Mutating a Minibinder Against a Cyclic Nucleotide-Binding Domain

A valine near the start of a helix, flanked by a threonine and a glutamate, marks the site considered here. The target is a cyclic nucleotide-binding domain-containing protein from Myxococcota, and its partner is a helical minibinder of 87 residues.

Target sequence: MISTVERVLFLKGVDFFTEIPSELLVSVARLAVEERFDTGAVVLREGDEGDCLYLVVEGRVAVVFEGREVAHLGPKECIGEMSLLDAEPRSATVVASDPTLCLRVDREPFHDLLAEHPELARGLISVLSRRLRTMLRDQRQTLV

Starting binder: MISPEMRDRFRRLFRIADYFLRDLRRRYRRRRSAGIARLYRIVKALKRKFQRKFARLLRSSSDDSEEVADEFEEALLSILAAIDNVD

Predicted structure:
């Protein structure tokens, strides 16, 4: 079982949480639940309600879209974080490629934390803003 | 007598304290801040304190090991927050 302080150190290395103060990461770490997936287990299914995110601690997952593996995610990568924020259905299926350990953060406790701590929301906005600028730069390079 | 699981928990907590000491030493080499030096001494003193408490738990039939581990972990969390704010 991963200790709270180990979870906080892990969360500090996850891109989605990079702008979040450590004292709030303690709260996120305490909400998280360990979940293990055997090889071949479905972590997220396309079209399902987005009720949690997963953080890969160990192992590897594959993102499957239209029957094809389109991406692989490993340690310190986040799965399903957008559904937590916008409540949209899962946009792809995610399957464990290896035996995988995740930390699961449920939507409702996370939303309660957002309501209590506006600085958490500001941190997430900063991360999303950076991601958007990166995507726009990459898209421009592709179109040119 | 401490369970193997609790011994592993203490081992991990000590490894985290050692990680903080290495991180603070690295930061001090880049910037020779009195605040960084003080945090280093605090973590070192904390590590010694819990090494002594752990040694007593290994000799004792007392069942306080979880409380001691919780105390150590809370102290490490406080240090982590302090490290974030040290300039």
């Amino acid at each position: 079982m991963i200790s709270t302080v180990e979870r906080v150190l892990f969360l500090k290395g996850v891109d989605f949480f990079t702008e979040i103060p450590s004292e709030l990461l303690v709260s996120v770490a305490r909400l998280a639940v360990e979940e293990r997936f055997d090889t071949g287990a479905v972590v997220l299914r396309e079209g399902d309600e987005g009720d949690c995110l997963y953080l890969v601690v160990e192992g590897r997952v594959a993102v499957v879209f239209e029957g094809r593996e389109v991406a692989h995610l490993g340690p310190k990568e986040c799965i399903g974080e957008m559904s937590l924020l916008d409540a949209e259905p899962r946009s792809a299926t995610v399957v464990a490629s290896d035996p995988t350990l995740c930390l699961r953060v449920d939507r409702e406790p996370f939303h309660d934390l957002l309501a209590e701590h506006p600085e958490l929301a500001r941190g997430l906005i900063s991360v999303l803003s950076r991601r958007l600028r990166t995507m726009l730069r990459d898209q421009r390079q592709t179109l040119v | 007598m401490i369970s193997p699981e609790m011994r592993d928990r203490f081992r991990r907590l000590f490894r985290i304290a050692d990680y903080f000491l290495r991180d603070l030493r690295r930061r001090y080499r880049r910037r020779r801040s009195a605040g960084i030096a003080r945090l280093y001494r605090i973590v070192k003193a904390l590590k010694r304190k819990f090494q002594r408490k752990f040694a007593r738990l290994l000799r004792s039939s007392s069942d306080d090991s979880e409380e001691v581990a919780d105390e150590f972990e809370e102290a490490l969390l406080s240090i982590l927050a302090a490290i974030d704010n040290v300039d």

All structures and binding changes here are computed from modelled interfaces, not measured.

That valine, target Val5, meets two binder helices. From helix 1, Ile16 lies against target Val5, Glu6 and Leu9, while Arg12 reaches target Met1 and Glu6. From helix 3, Glu73 meets the start of the target helix, Leu77 and Leu80 cover mostly nonpolar surface, and Glu74 and Asp84 pair with target Arg30 and Lys12, respectively. Every mutation is in the binder, and each variant is compared with the parent sequence, meaning the best design so far.

1. R9Y replaces a helix 1 arginine that has no lasting contact with the target. Predicted binding goes up. The tyrosine rests against target Ser3, although binder Glu73 loses its hydrogen bond to that serine. The ring probably offers a firmer packing surface than the flexible arginine does, and R9Y enters the parent sequence.

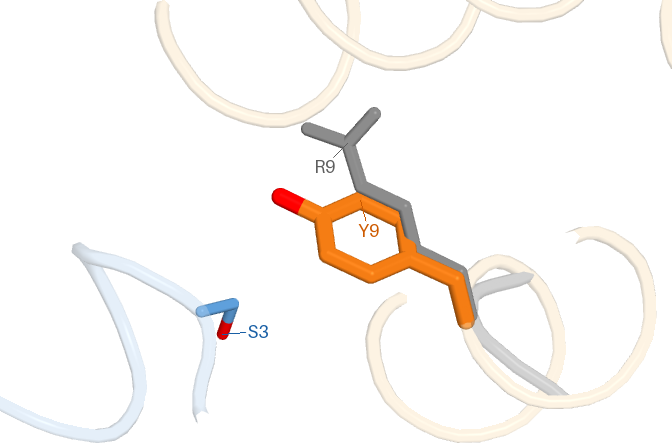
R9Y beside target Ser3, with the old side chain in gray, the new one in orange and the target in blue. Throughout, dashed lines are the polar contacts of just the one model drawn; the discussion ignores those that don't recur across predictions.

2. Y9I+L76A+L80E changes the tyrosine on target Ser3 and two helix 3 leucines, Leu76 on target Val5 and Leu80 on target Val8 and Leu9. If the binder is mutated this way, it is predicted to bind far less strongly. No reliable bound arrangement emerges. Trimming nonpolar side chains and placing a charge against a hydrophobic patch could both be costly, but their effects cannot be separated.

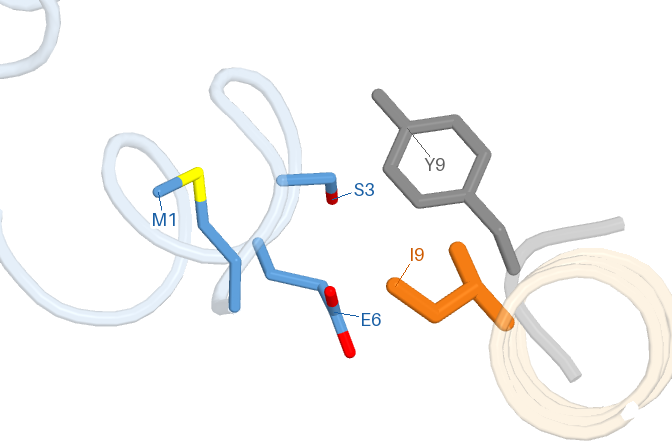
Y9I overlaid on the parent's pose, with target Met1, Ser3 and Glu6.

3. R12A+E73Y+L80I alters Arg12, which hydrogen-bonds to the target's Met1 backbone and forms a salt bridge with its Glu6; Glu73, which bonds to the backbone of target Thr4 and Val5; and Leu80, on target Val8 and Leu9. In silico, affinity declines sharply relative to the parent sequence. The variant cannot be placed with confidence, plausibly because it removes polar anchors from both helices.

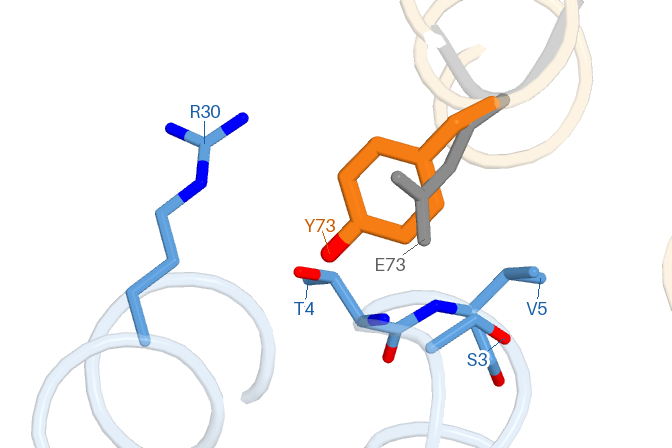
E73Y superimposed on the parent's pose, with target Ser3, Thr4, Val5 and Arg30.

4. L13F+E73V+E74H changes Leu13, which grazes target Ser3 and Val5 from helix 1, the backbone-binding Glu73, and Glu74, the partner of target Arg30. Predicted binding drops steeply, and the geometry of the complex is uncertain. Valine has no side-chain hydrogen-bond acceptor and histidine no negative charge, so lost polar interactions are a likely cause.

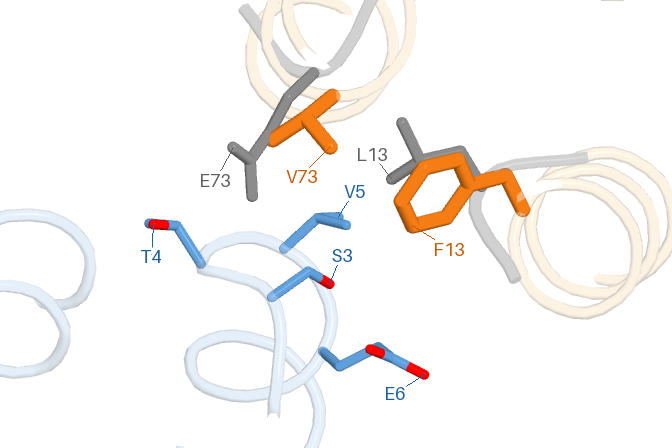
E73V and L13F with target Ser3, Thr4, Val5 and Glu6.

5. L13F+E73Q+L76M again changes Leu13 and Glu73 near the start of the target helix, along with Leu76 on target Val5. So mutated, the binder is expected to bind about as strongly, and the parent sequence stands. Gln73 keeps the backbone hydrogen bonds, Met76 still covers target Val5, and Phe13 meets target Ser3, while binder Ile16 loses touch with target Glu6. This suggests that position 73 needs an acceptor more than a charge, and that Phe13 alone is unlikely to explain variant 4.

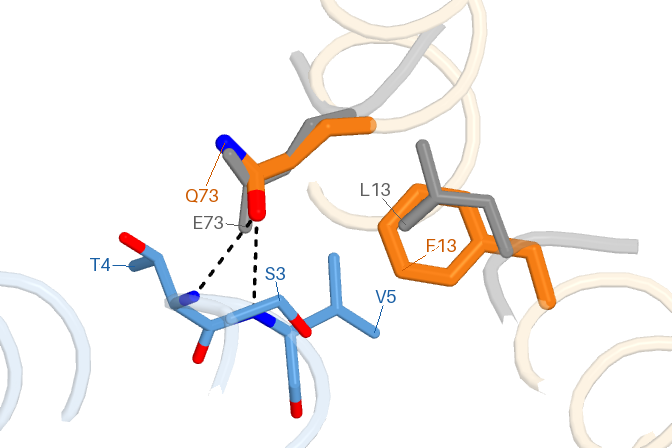
E73Q and L13F with target Ser3, Thr4 and Val5.

6. I16F enlarges the helix 1 residue lying against target Val5, Glu6 and Leu9. In silico, affinity falls far below that of the parent sequence, and no dependable pose is found. Both side chains are hydrophobic, so shape is the probable difficulty: a rigid ring may not fit where the isoleucine does.

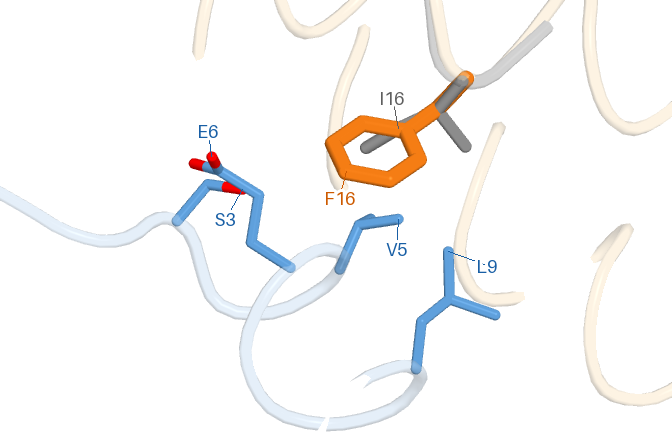
I16F with target Ser3, Val5, Glu6 and Leu9.

7. E73F+E74K+L80Y replaces the helix 3 residues that meet, respectively, the target's Thr4 and Val5 backbone, its Arg30, and its Val8 and Leu9. Computed binding goes down sharply, leaving no trustworthy complex to inspect. Phenylalanine cannot make the glutamate's hydrogen bonds, lysine may repel the arginine, and tyrosine may crowd the nonpolar patch. Any of these could contribute.

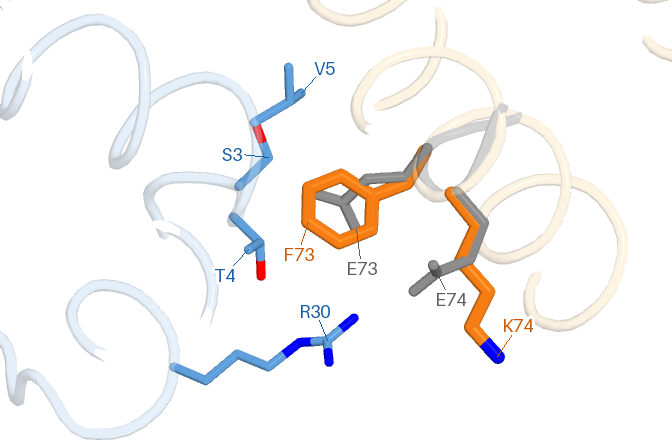
E73F and E74K overlaid on the parent's pose, with target Ser3, Thr4, Val5 and Arg30.

8. R12K keeps the positive charge of the residue that links target Met1 and Glu6. With this mutation, the binder is predicted to bind much less strongly. Lys12 retains the hydrogen bond to the Met1 backbone but neither pairs with nor lies against Glu6, and binder Ile16 loses target Leu9. Charge alone seems insufficient; arginine's longer reach and broad guanidinium group probably let it hold both partners at once.

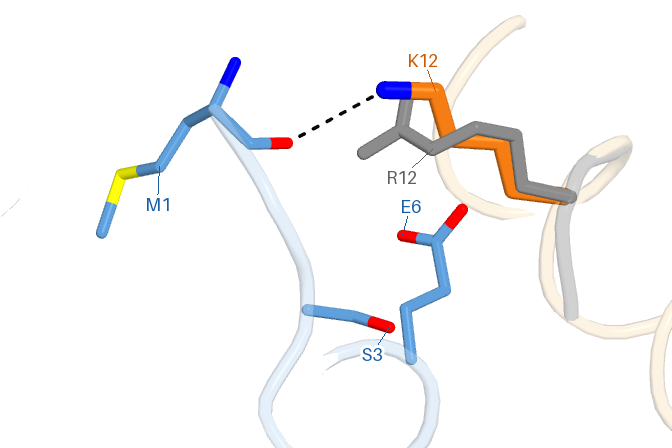
R12K with target Met1, Ser3 and Glu6.

9. F20R changes a helix 1 phenylalanine that only brushes target Leu9. In silico, affinity declines greatly. Arg20 makes no persistent contact with the target, so the contacts do not account for so large a loss. The ring may support the binder's own packing or shelter the edge of the hydrophobic interface.

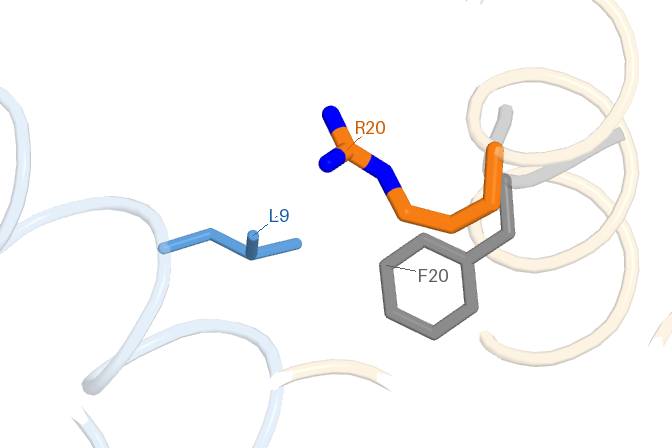
F20R with target Leu9.

10. E73D shortens by one methylene the glutamate that touches target Ser3, Thr4 and Val5 and bonds to the backbone of the latter two. Predicted binding goes up by a large margin. Asp73 gives up packing against Val5 but keeps the backbone bonds and adds a hydrogen bond to the Thr4 side chain. Amide groups in the first turn of a helix lack partners within that helix, and a short, less flexible carboxylate probably caps them more precisely. E73D joins R9Y in the parent sequence.

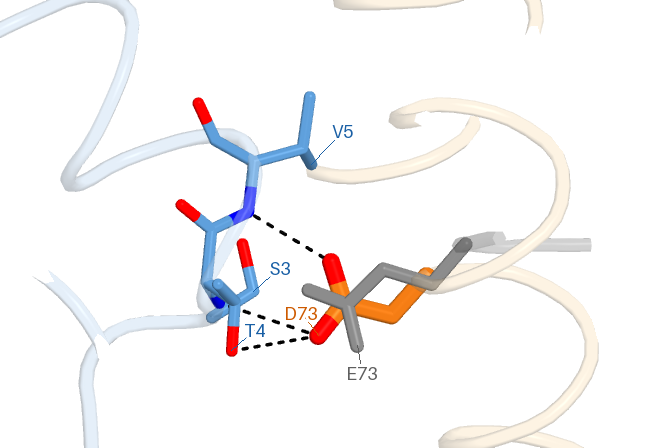
E73D with target Ser3, Thr4 and Val5.

11. Y28Q replaces a tyrosine farther along helix 1 that has no stable target contact. The mutated binder is expected to bind about as strongly as before. The glutamine also stays clear of the target, which probably explains the indifference, and the mutation is not kept.

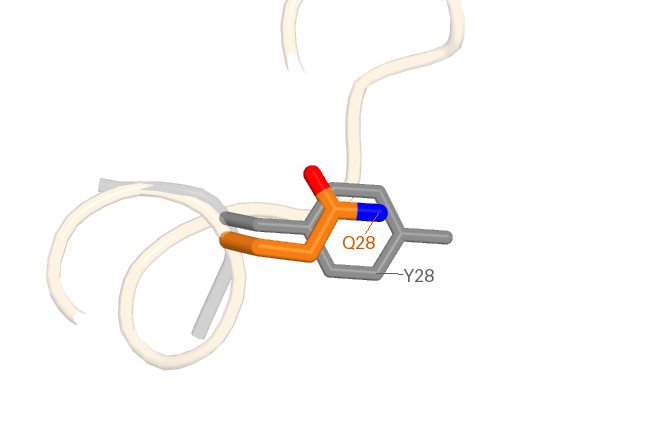
Y28Q, with no target residue near enough to draw.

12. R31K exchanges one basic residue for another at a loop position that does not engage the target. In silico, affinity is on par with the parent sequence, which is retained. Lys31 finds no partner either. The substitution that is so costly at position 12 appears harmless where the arginine has no interface role.

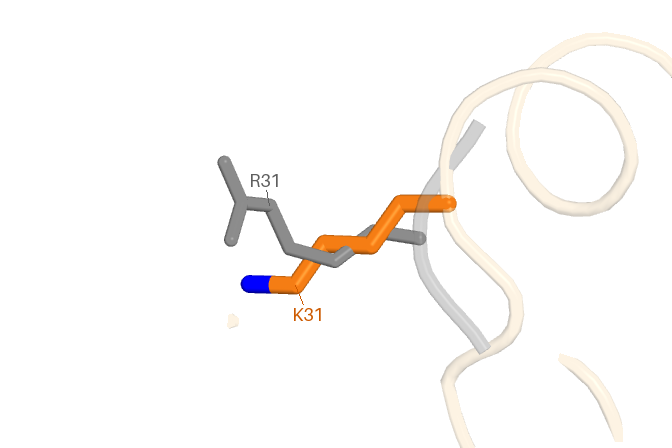
R31K, with no target residue in drawing range.

13. I2M alters a loop residue at the binder's amino terminus, also without a steady hold on the target. Predicted binding stays put. The methionine likewise remains off the interface, consistent with the lack of effect, and is not carried forward.

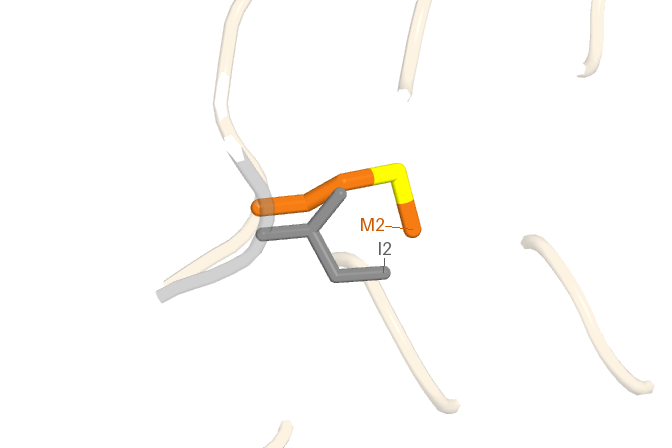
I2M, with no target residue close enough to show.

14. L77V shrinks a helix 3 residue that, in the current parent sequence, touches target Thr4, Val5 and Val8. If the binder carries this mutation, it is predicted to bind about as strongly. Val77 keeps Thr4 and Val5 and trades Val8 for target Val26, while binder Glu74 loses its salt bridge to target Arg30. Gains and losses may roughly cancel, and the parent sequence is unchanged.

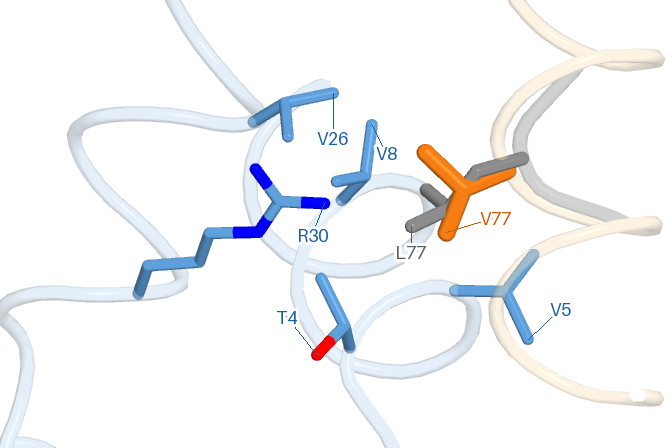
L77V with target Thr4, Val5, Val8, Val26 and Arg30.

15. R12K+I16L+L77Y changes the arginine on target Met1 and Glu6, the isoleucine on target Val5, Glu6 and Leu9, and the leucine on target Thr4, Val5 and Val8. In silico, affinity declines severely, and the binder has no well-defined placement. R12K is damaging alone in variant 8 and may be enough here. The altered branching at position 16 and the bulk at 77 cannot be judged individually.

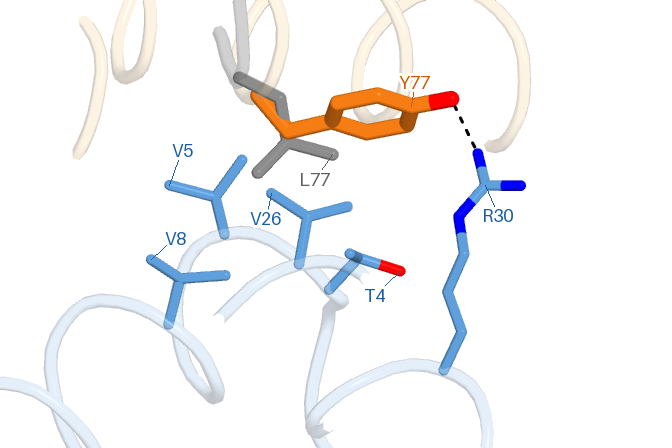
L77Y superimposed on the parent's pose, with target Thr4, Val5, Val8, Val26 and Arg30.

16. Q51E+L77V+A81V changes Leu77, on target Thr4, Val5 and Val8, together with Gln51 in helix 2 and Ala81 in helix 3, neither of which has a lasting target contact. Predicted binding goes up, and all three mutations are kept. Val77 again reaches target Val26, Val81 rests on target Ser22 and Glu23, and Glu51 stays off the interface. Elsewhere in the binder, Phe20 now meets target Val5, Asp84 settles against target Ser22, and Asn85 hydrogen-bonds to target Glu23. Since L77V alone is neutral, the wider contact around Val81 is a plausible cause, although no variant separates it from Q51E or a combined effect.

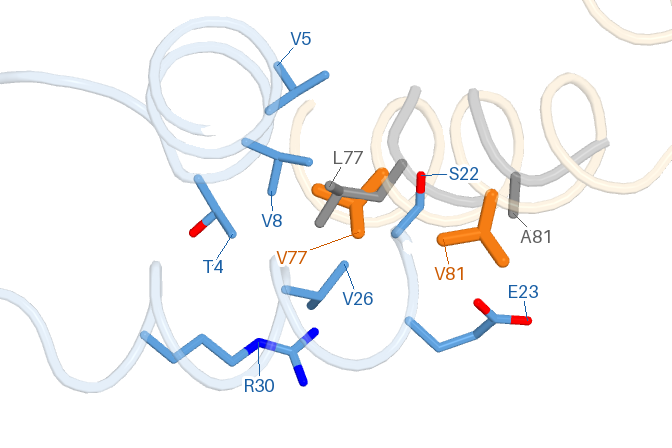
L77V and A81V with target Thr4, Val5, Val8, Ser22, Glu23, Val26 and Arg30.

The best design overall is variant 16, which carries R9Y+Q51E+E73D+L77V+A81V. It is predicted to bind far more strongly than the starting binder, and its interface is modelled with confidence.

Final binder: MISPEMRDYFRRLFRIADYFLRDLRRRYRRRRSAGIARLYRIVKALKRKFERKFARLLRSSSDDSEEVADEFDEALVSILVAIDNVD

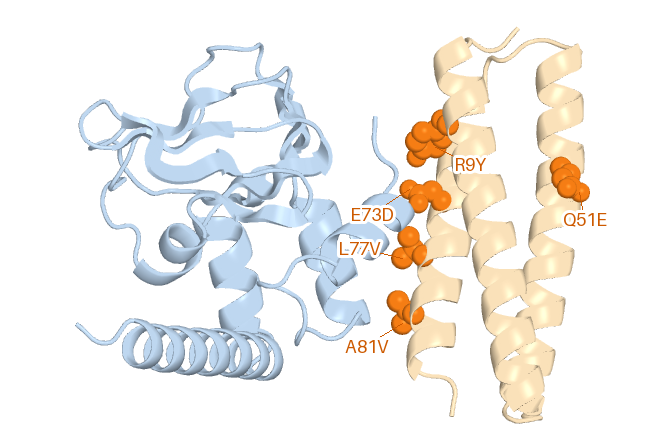
The final complex, with the target in pale blue, the binder in pale orange and the side chains that differ from the start as orange spheres.

The predictions favor a binder that holds the beginning of the target's first helix with well-fitted polar groups. Binder position 73 needs a hydrogen-bond acceptor for the backbone of target Thr4 and Val5, with aspartate the best of those tried. Position 12 calls for arginine, spanning target Met1 and Glu6, and a tyrosine at 9 adds packing on target Met1 and Ser3.

Beside these anchors, the predictions favor moderately sized aliphatic residues: binder Ile16, Leu76, Leu80 and valine or leucine at 77, over target Val5, Val8, Leu9 and Val26, with binder Phe20 at the margin. In the best design, binder Val81 and Asn85 extend the interface around target Ser22 and Glu23, and acids at 74 and 84 face target Arg30 and Lys12. The clearest things to avoid are lysine at 12, phenylalanine at 16 and arginine at 20. Valine or an aromatic ring at 73, loss of the acid at 74, tyrosine at 77 or 80, and glutamate at 80 also look unfavorable, though that evidence comes only from combined mutations.